# An antibody Fv against a Rap1a/Tai family immunity protein

The target was a Rap1a/Tai family immunity protein from Bradyrhizobium, and the binder was an antibody Fv with a heavy chain (HC) and a light chain (LC).

Target sequence: MRLATILTSVCLLAATTADAAKWGTTGSVMWGACARAVRPLDTPHNGYNAGLCDGTINAVIFVKDDICMPEGVSREQATRVVVRYFEVHPERLHLEGVTLVETALREAWPCQR

Starting Fv: VH: QVQLVQSGAEVKKPGASVKVSCKASGYTSTSQHLHWVRQAPGQGLEWIGKIDQNQGMTHFNQKFEDRATLTVDRSTSTVYMELSSLRSEDTAVYYCAKFINGYFAYWGQGTTVTVSS VL: DIQMTQSPSSLSASVGDRVTITCRTSGNVLKNLAWYQQKPGKAPKLLIYNTNNLADAVPSRFSGSGSGTDYTLTISSLQPEDFATYYCQHKVGATATFGGGTKVEIK

The two are predicted to dock like this:
């Protein structure tokens, strides 16, 4: 087998693994994004982080039916609830970030049975 | 306890529009999402769509996407459902409802819309 | 897109009969299925949520079961106040879907 043939096979495998990019983020990444979302949007990095945090919170609230957020809760208030959850639960930061956001919001605003 | 109070019955001609209101009252621990469901005479329940009362985001049954509009007046906690280009098949009782914990927990009293030529 | 098929569409029964209504779904609804009772001129009333949880103040003669794509509502001994139309309902994401309904009539 020629070395060129081996290199071609490795390139094809590398391309297929790149196409299987991982979905989702960890609690650590989400914590960082949400902590920056309450800061001024003065760089593209801060804009990305605010978008990631806000988009995640909005999607969770819109899809989940077991989070009963009161009228008048602002985006900033919901973000602060999420950030505090991460701060008091460092042992969970390796878990999936969307799941932690969902847990934080449900814990803060459970629906009455 | 959440209460959902709807506007009164409407009689419309084909091609017109109708706007039904639903006012939510009660404590703040309920879902901010308001759904609309209709029922034609002798027929089953049909989901129309939902609105997030805080942000105004909407999602519709594909059947109604082109004719239904949902809006919210947050100052009065009132949601409006507008259905345009009415047909006789749109004759129905229209309900607003809140979906919580896997089921529709609270329903309005219903608004009868009659479309006749 | 989840389709929900109730059967039968109607049935006739006597007081004291055992009644079983089925709801079949086009895909697995993971037991996220509710049952409602509706009487003429009234909004639907919740009976069962999450397949088998009895709602508050609902008589114990009502029960639910099922998994995957097949779900049932059972009335163990039909009472005069149980003559009504029954609907199953599922919600996935932002979309809610109702079954076609089952009308339970006096024989």
């Amino acid at each position: 087998m020629r070395l060129a043939t081996i290199l071609t096979s490795v390139c094809l495998l590398a391309a297929t693994t790149a196409d299987a990019a991982k979905w989702g983020t960890t609690g650590s990444v989400m914590w960082g994004a949400c902590a920056r979302a309450v800061r001024p949007l003065d760089t593209p990095h801060n804009g990305y982080n605010a978008g990631l945090c806000d988009g995640t919170i909005n999607a969770v609230i819109f899809v989940k039916d077991d989070i009963c957020m009161p009228e008048g809760v602002s985006r900033e208030q919901a973000t602060r609830v999420v950030v505090r959850y991460f701060e008091v639960h460092p042992e969970r930061l390796h878990l999936e970030g969307v799941t932690l956001v969902e847990t934080a919001l449900r814990e803060a605003w459970p629906c009455q049975r | 306890q959440v209460q959902l109070v709807q506007s009164g019955a409407e009689v419309k001609k084909p091609g017109a529009s109708v706007k039904v209101s639903c006012k939510a009252s009660g404590y703040t621990s309920t879902s901010q999402h308001l759904h609309w469901v209709r029922q034609a005479p002798g027929q089953g329940l049909e989901w129309i769509g939902k609105i997030d009362q805080n942000q105004g985001m909407t999602h519709f049954n594909q059947k109604f996407e082109d004719r239904a509009t949902l809006t919210v007046d947050r100052s009065t906690s009132t949601v409006y459902m507008e259905l345009s280009s009415l047909r006789s098949e749109d004759t129905a009782v229209y309900y607003c409802a809140k979906f919580i914990n896997g089921y529709f927990a609270y329903w309005g009293q219903g608004t009868t819309v009659t479309v006749s030529s | 897109d989840i389709q929900m098929t109730q059967s039968p569409s109607s049935l006739s029964a006597s007081v004291g009969d055992r009644v079983t209504i089925t709801c079949r779904t086009s895909g697995n609804v993971l037991k996220n299925l509710a049952w409602y009772q509706q009487k003429p001129g009234k909004a639907p009333k919740l009976l069962i949520y999450n397949t088998n949880n009895l709602a508050d103040a609902v008589p114990s003669r009502f029960s639910g079961s099922g998994s995957g794509t097949d779900y049932t509502l059972t009335i163990s001994s039909l009472q005069p106040e149980d003559f009504a139309t029954y609907y199953c309902q599922h919600k996935v994401g932002a979309t809610a879907t109702f079954g076609g309904g089952t009308k339970v009539e006096i024989k």

The site on the target comprised a helical stretch (Asn58 and Ile61 to Lys64), the following loop (Asp65 to Pro70), and Cys111 and Arg113 near the C-terminus. Numbering is sequential along each chain and follows no antibody convention. All structures and outcomes were computed, and none was confirmed by experiment. Each design was made from, and compared with, the best one so far, called the working design.

## CDR-H1 and the target's helix-to-loop junction

The first change was HC S29R, in CDR-H1. The starting Fv could not be placed reliably on the target, so the contacts of Ser29 were unknown. The prediction made S29R a likely improvement, and it entered the working design. HC Arg29 made no consistent contact with the target, which left the gain unexplained.

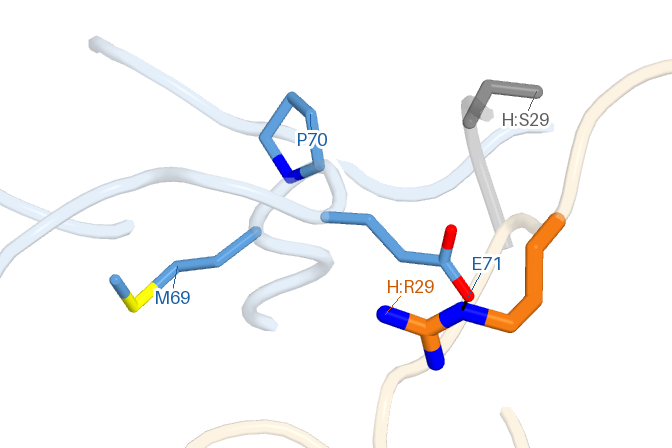
HC S29R near target Met69, Pro70 and Glu71, with the old binder laid onto the new pose, the old side chain gray, the new one orange and target residues blue. Each close-up shows one of several predicted models, with close polar atoms joined by dashes; the description keeps to bonds found in a majority of the models.

The next design carried HC H33M + F99R. HC His33 had hydrogen-bonded to the backbone of target Ile61 and rested against target Phe62, while HC Phe99, in CDR-H3, lay against target Asp65. Much weaker binding was computed for the pair, and it was dropped. The Fv no longer had a dependable placement. Methionine could not replace the histidine's hydrogen bond, and arginine, though opposite in charge to aspartate, may have fitted poorly in the space of a phenyl ring. Either change could have been responsible.

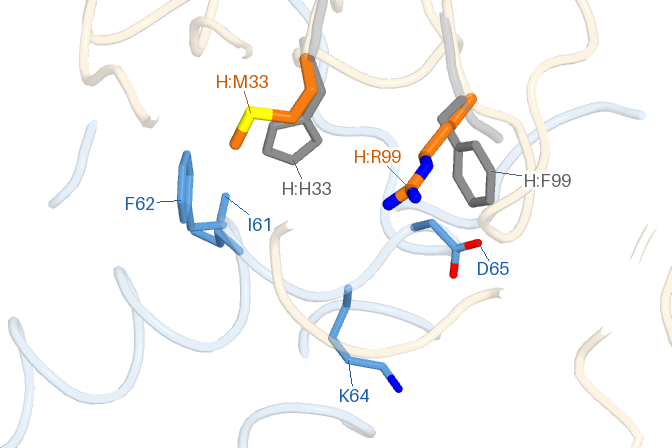
HC H33M + F99R laid onto the earlier design's pose, with target Ile61, Phe62, Lys64 and Asp65.

HC S31P + H33N replaced the same histidine along with Ser31, which had only grazed target Cys68. With these changes, predicted binding improved, and both were kept. HC Pro31 nestled against target Asp65, Cys68 and Cys111. HC Asn33 lay against target Phe62 and Asp65, hydrogen-bonding to the Phe62 backbone and to the aspartate.

Target Asp65 also gained a hydrogen bond from HC His35 and a salt bridge with HC Lys50, while losing its bond to the backbone of HC Gly102. HC Arg29 now reached target Pro70. The proline probably supplied a compact, rigid packing surface and the asparagine a short polar link, although this design could not divide the credit.

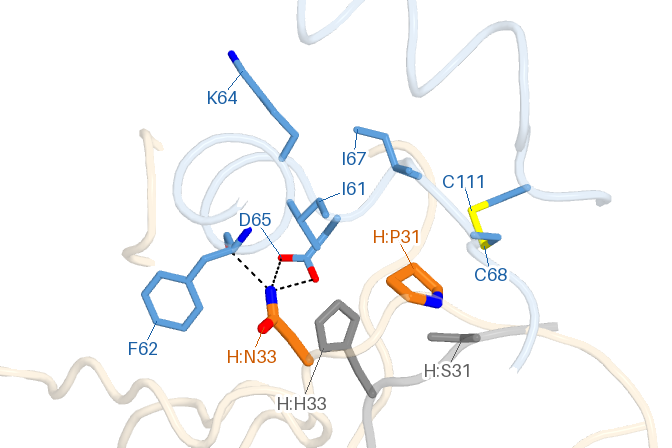
HC S31P + H33N with target Ile61, Phe62, Asp65, Cys68 and Cys111.

HC Q32N shortened the residue between them, a glutamine in faint contact with target Ile61 and Met69. In the prediction it was likely a wash, and Gln32 stayed. HC Asn32 brushed only Ile61. Target Asp65 lost its packing with HC Asn33, its hydrogen bond with HC His35 and its salt bridge with HC Lys50. That these went at no evident cost suggested some slack in the network around the aspartate.

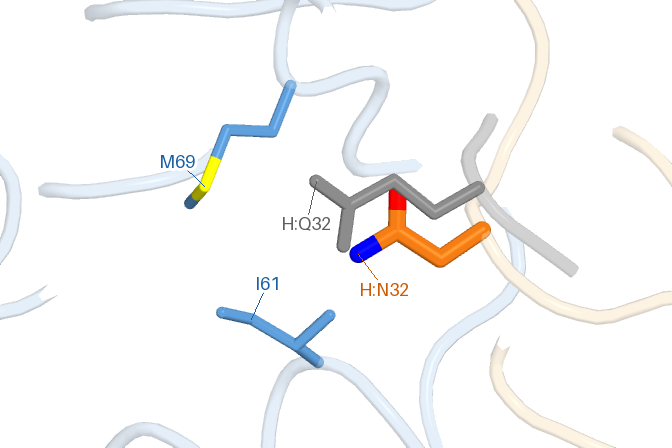
HC Q32N with target Ile61 and Met69.

## The target's helical face and C-terminal flank

HC D52M altered a CDR-H2 aspartate that lay against target Phe62. Essentially unaltered binding was computed, and the change was not adopted. HC Met52 spread across target Asn58, Ile61 and Phe62. Hydrogen bonds appeared from HC Gln32 to the target Met69 backbone and from the HC Gly102 backbone to target Asp65, but HC Asn33 and His35 lost their hold on that aspartate. Broader coverage of the helix may have been offset by these losses.

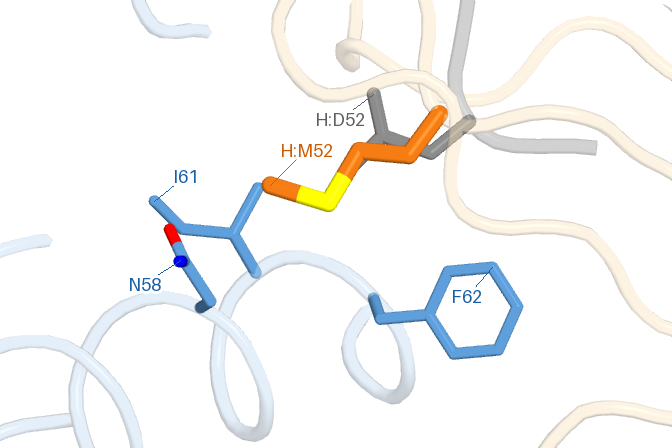
HC D52M with target Asn58, Ile61 and Phe62.

HC F99M + N101G involved CDR-H3 residues that both met target Asp65, Phe99 by packing and Asn101 through a hydrogen bond between backbones. With this pair, modelled binding weakened, and the working design stood. HC Met99 and Gly101 preserved those interactions, though HC Arg29 slipped off target Pro70. Both replacements were more flexible than the originals, so a less ordered loop was a plausible cause, but neither could be singled out.

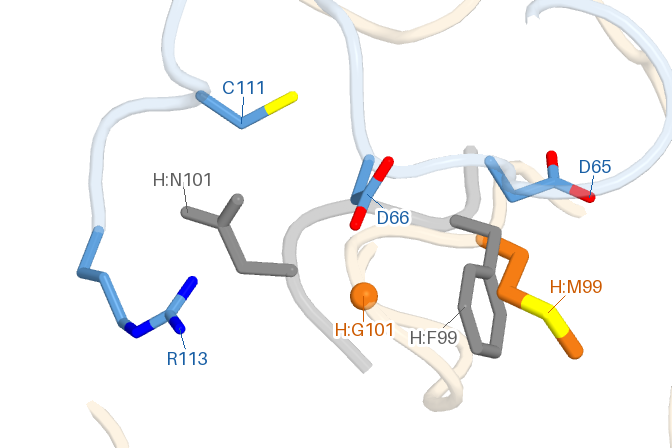
HC F99M + N101G with target Asp65, Asp66, Cys111 and Arg113.

Farther along CDR-H3, HC Y103T replaced a tyrosine that hydrogen-bonded to target Arg113. It was predicted to be a setback and was discarded. HC Thr103 scarcely reached the arginine, against which HC Asn101 now lay. Threonine also bears a hydroxyl, but probably held it too close to the backbone to span the same distance.

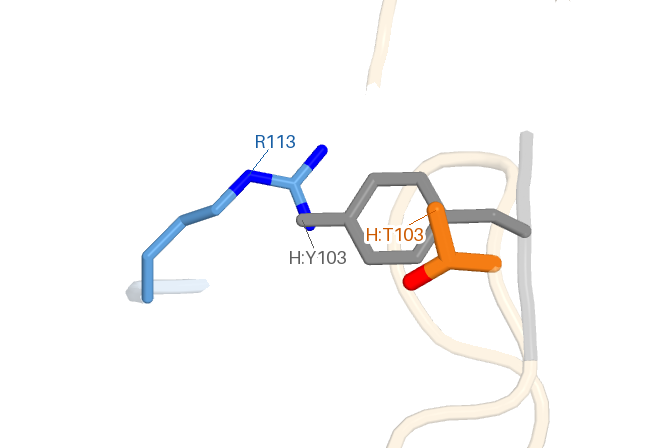
HC Y103T with target Arg113.

HC P31A removed the ring that sat against target Asp65, Cys68 and Cys111. Weaker binding was computed, so the proline remained. HC Ala31 kept only the Asp65 contact, and the backbone hydrogen bond between HC Asn101 and target Asp65 disappeared. As a single change, this supported a contribution from the proline itself, probably through covering the cysteines and perhaps through stiffening CDR-H1.

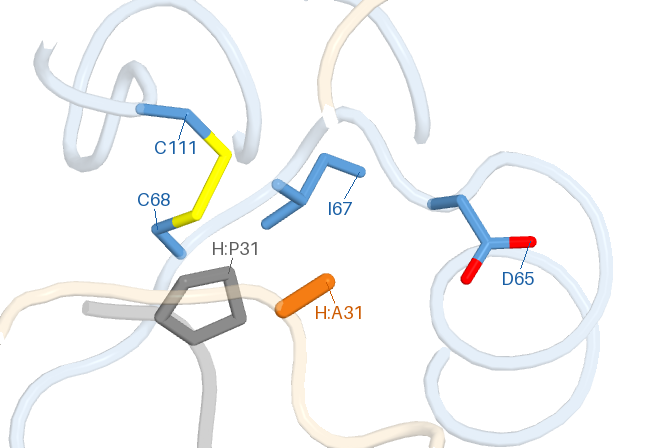
HC P31A with target Asp65, Ile67, Cys68 and Cys111.

## CDR-H2 and its neighbours along the target helix

HC D52N exchanged the aspartate beside target Phe62 for its neutral amide. With D52N, predicted binding held steady, and Asp52 was retained. HC Asn52 still lay against Phe62, while target Asp65 lost its packing with HC Asn33 and its bonds to HC His35 and Lys50. Since aspartate, asparagine and methionine all fared alike, HC position 52 appeared to require neither a charge nor a precise shape.

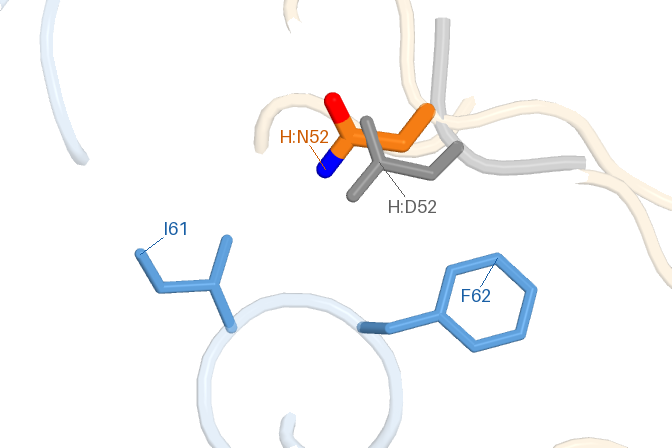
HC D52N with target Ile61 and Phe62.

HC N33F + Q55L put hydrophobic residues in place of two amides. Asn33 had linked the target Phe62 backbone to target Asp65, and Gln55 had both touched and hydrogen-bonded to target Asn58. The prediction marked the pair as a likely severe setback, and it was rejected. No reliable arrangement of the complex emerged. Neither new side chain could form the former hydrogen bonds, and a phenyl ring may have crowded HC position 33, but the share of each change was unknown.

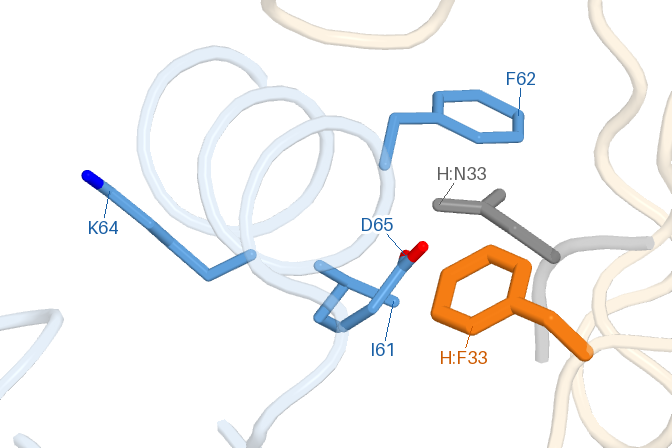
HC N33F with target Ile61, Phe62, Lys64 and Asp65.

HC R29F + K50Y replaced two basic residues with aromatic ones. Arg29 had rested on target Pro70, while Lys50 had lain along target Phe62, bonded to its backbone and formed the salt bridge with target Asp65. Far weaker binding was computed, and neither change was kept. Again the Fv could not be placed with confidence. Lys50 was the more natural suspect, given its central position, although it was never changed alone. Other designs had shed its salt bridge without penalty, so the bulk of tyrosine or the loss of the backbone bond may have mattered more than charge.

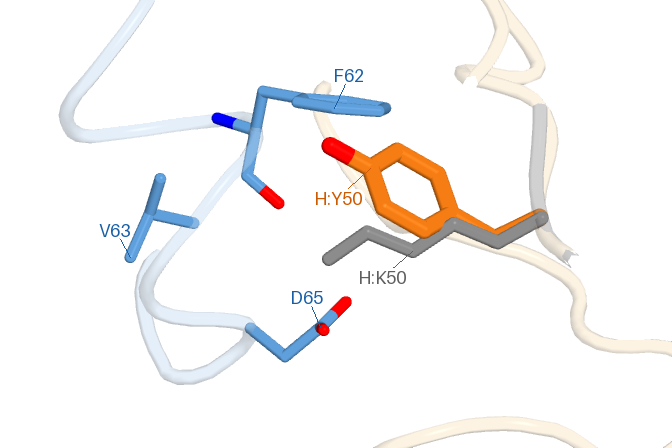
HC K50Y laid onto the earlier design's pose, with target Phe62, Val63 and Asp65.

HC N54I changed a CDR-H2 asparagine that had no lasting contact with the target. With N54I, modelled binding improved, and the change joined the working design. HC Ile54 likewise made no consistent contact, but its neighbour HC Gln55 gained a hydrogen bond to the backbone of target Asn58. The benefit was presumably indirect, with the β-branched residue perhaps favoring a loop shape that presented the glutamine better.

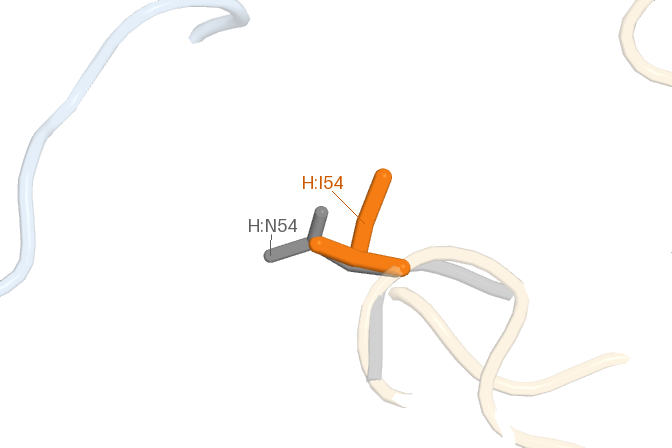
HC N54I, with no target residue close enough to be drawn.

## Around target Ile61, Val63 and Asp65

The next design combined HC Q32N + LC G93L. In the working design, HC Gln32 now sat against target Ile61, while LC Gly93, in CDR-L3, just skimmed target Val63. The combination was a likely setback by prediction and was set aside. HC Asn32 touched Ile61 only lightly, and LC Leu93, despite its size, made no more of Val63 than glycine had. Target Asp65 lost its interactions with HC Asn33 and His35 and gained a bond to the HC Gly102 backbone. Looser packing on Ile61 may have contributed, though this design alone could not separate the changes.

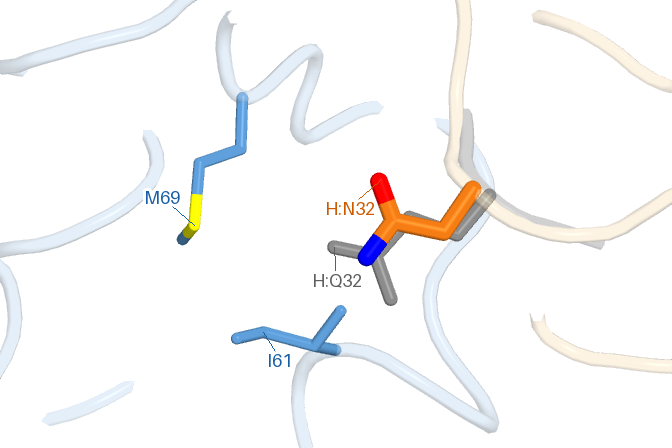
HC Q32N with target Ile61 and Met69.

HC Q32N was then made by itself, again shortening the glutamine that lay on target Ile61. The computed result was weaker binding, and Gln32 stayed. HC Asn32 made only a glancing contact with Ile61, and no other contact shifted. The light-chain change was therefore not needed to explain the preceding loss. Q32N had been neutral when the glutamine hardly reached Ile61, so the extra methylene group seemed to count only once there was packing to lose.

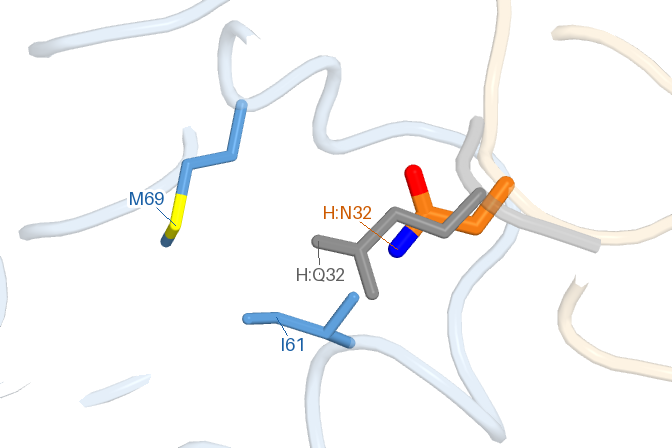
HC Q32N beside target Ile61 and Met69.

HC N101T replaced the asparagine whose backbone bonded to that of target Asp65. With N101T, expected binding held steady, and the working design was unchanged. HC Thr101 made the same bond, as was reasonable for an interaction between main-chain atoms. Glycine had also preserved it, so the earlier loss with HC F99M + N101G probably lay in the methionine, the flexibility of glycine, or both.

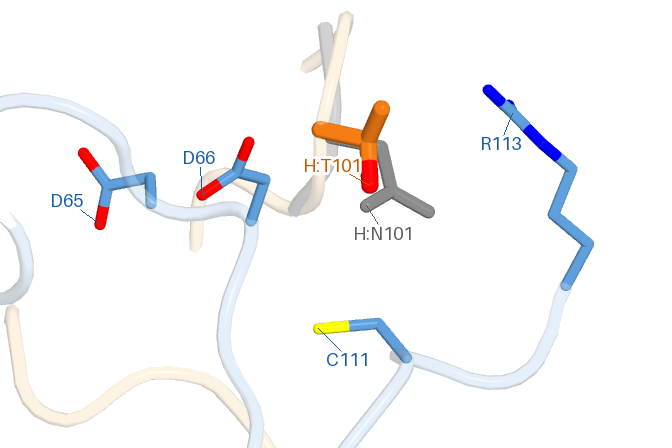
HC N101T with target Asp65, Asp66, Cys111 and Arg113.

## The whole interface

The best design overall carried HC S29R + S31P + H33N + N54I. Its predicted binding was far better than that of the starting Fv, and its interface was modelled with moderate confidence.

Final Fv: VH: QVQLVQSGAEVKKPGASVKVSCKASGYTRTPQNLHWVRQAPGQGLEWIGKIDQIQGMTHFNQKFEDRATLTVDRSTSTVYMELSSLRSEDTAVYYCAKFINGYFAYWGQGTTVTVSS VL: DIQMTQSPSSLSASVGDRVTITCRTSGNVLKNLAWYQQKPGKAPKLLIYNTNNLADAVPSRFSGSGSGTDYTLTISSLQPEDFATYYCQHKVGATATFGGGTKVEIK

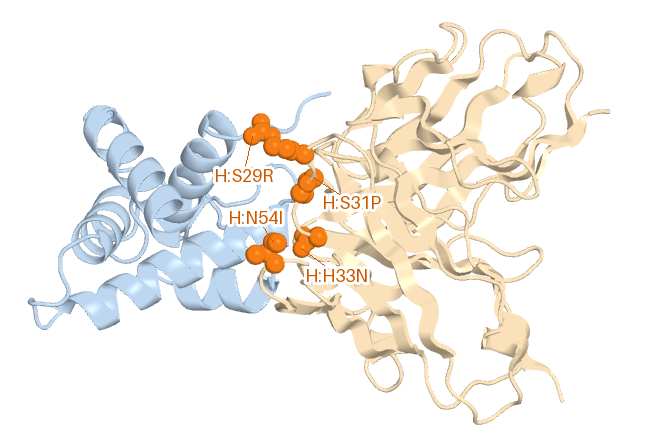
The whole final complex, with the target pale blue, the binder pale orange and the side chains that differ from the start as orange spheres.

The predictions favored a binder centred on target Phe62 and Asp65. A short polar side chain at HC 33 and a lysine at HC 50 each linked the Phe62 backbone to the aspartate. HC His35, Phe99 and the Asn101 backbone also engaged Asp65, as did LC Lys91 through a salt bridge, although some bonds in this network could lapse without cost. HC Asp52, Met57 and His59 lay around Phe62.

On the loop side, the predictions favored proline at HC 31, against target Cys68 and Cys111, and arginine over serine at HC 29, near target Pro70. Along the helix they favored glutamine's reach at HC 32 toward target Ile61, and isoleucine at HC 54, next to the HC Gln55 that bonded to target Asn58. Tyrosine was preferred to threonine at HC 103, although its bond to target Arg113 was not among the final contacts, where LC Tyr49 lay against that arginine.

HC 52 tolerated both substitutions tried, and HC 101 tolerated threonine, without predicted gain. The predictions disfavored trimming the side chains at HC 31, 32 or 103, and pairing methionine at HC 99 with glycine at HC 101. Most of all they disfavored designs that put a large hydrophobic or aromatic residue in place of the polar one at HC 33 or 50, with the caution that each of those designs also carried a second change.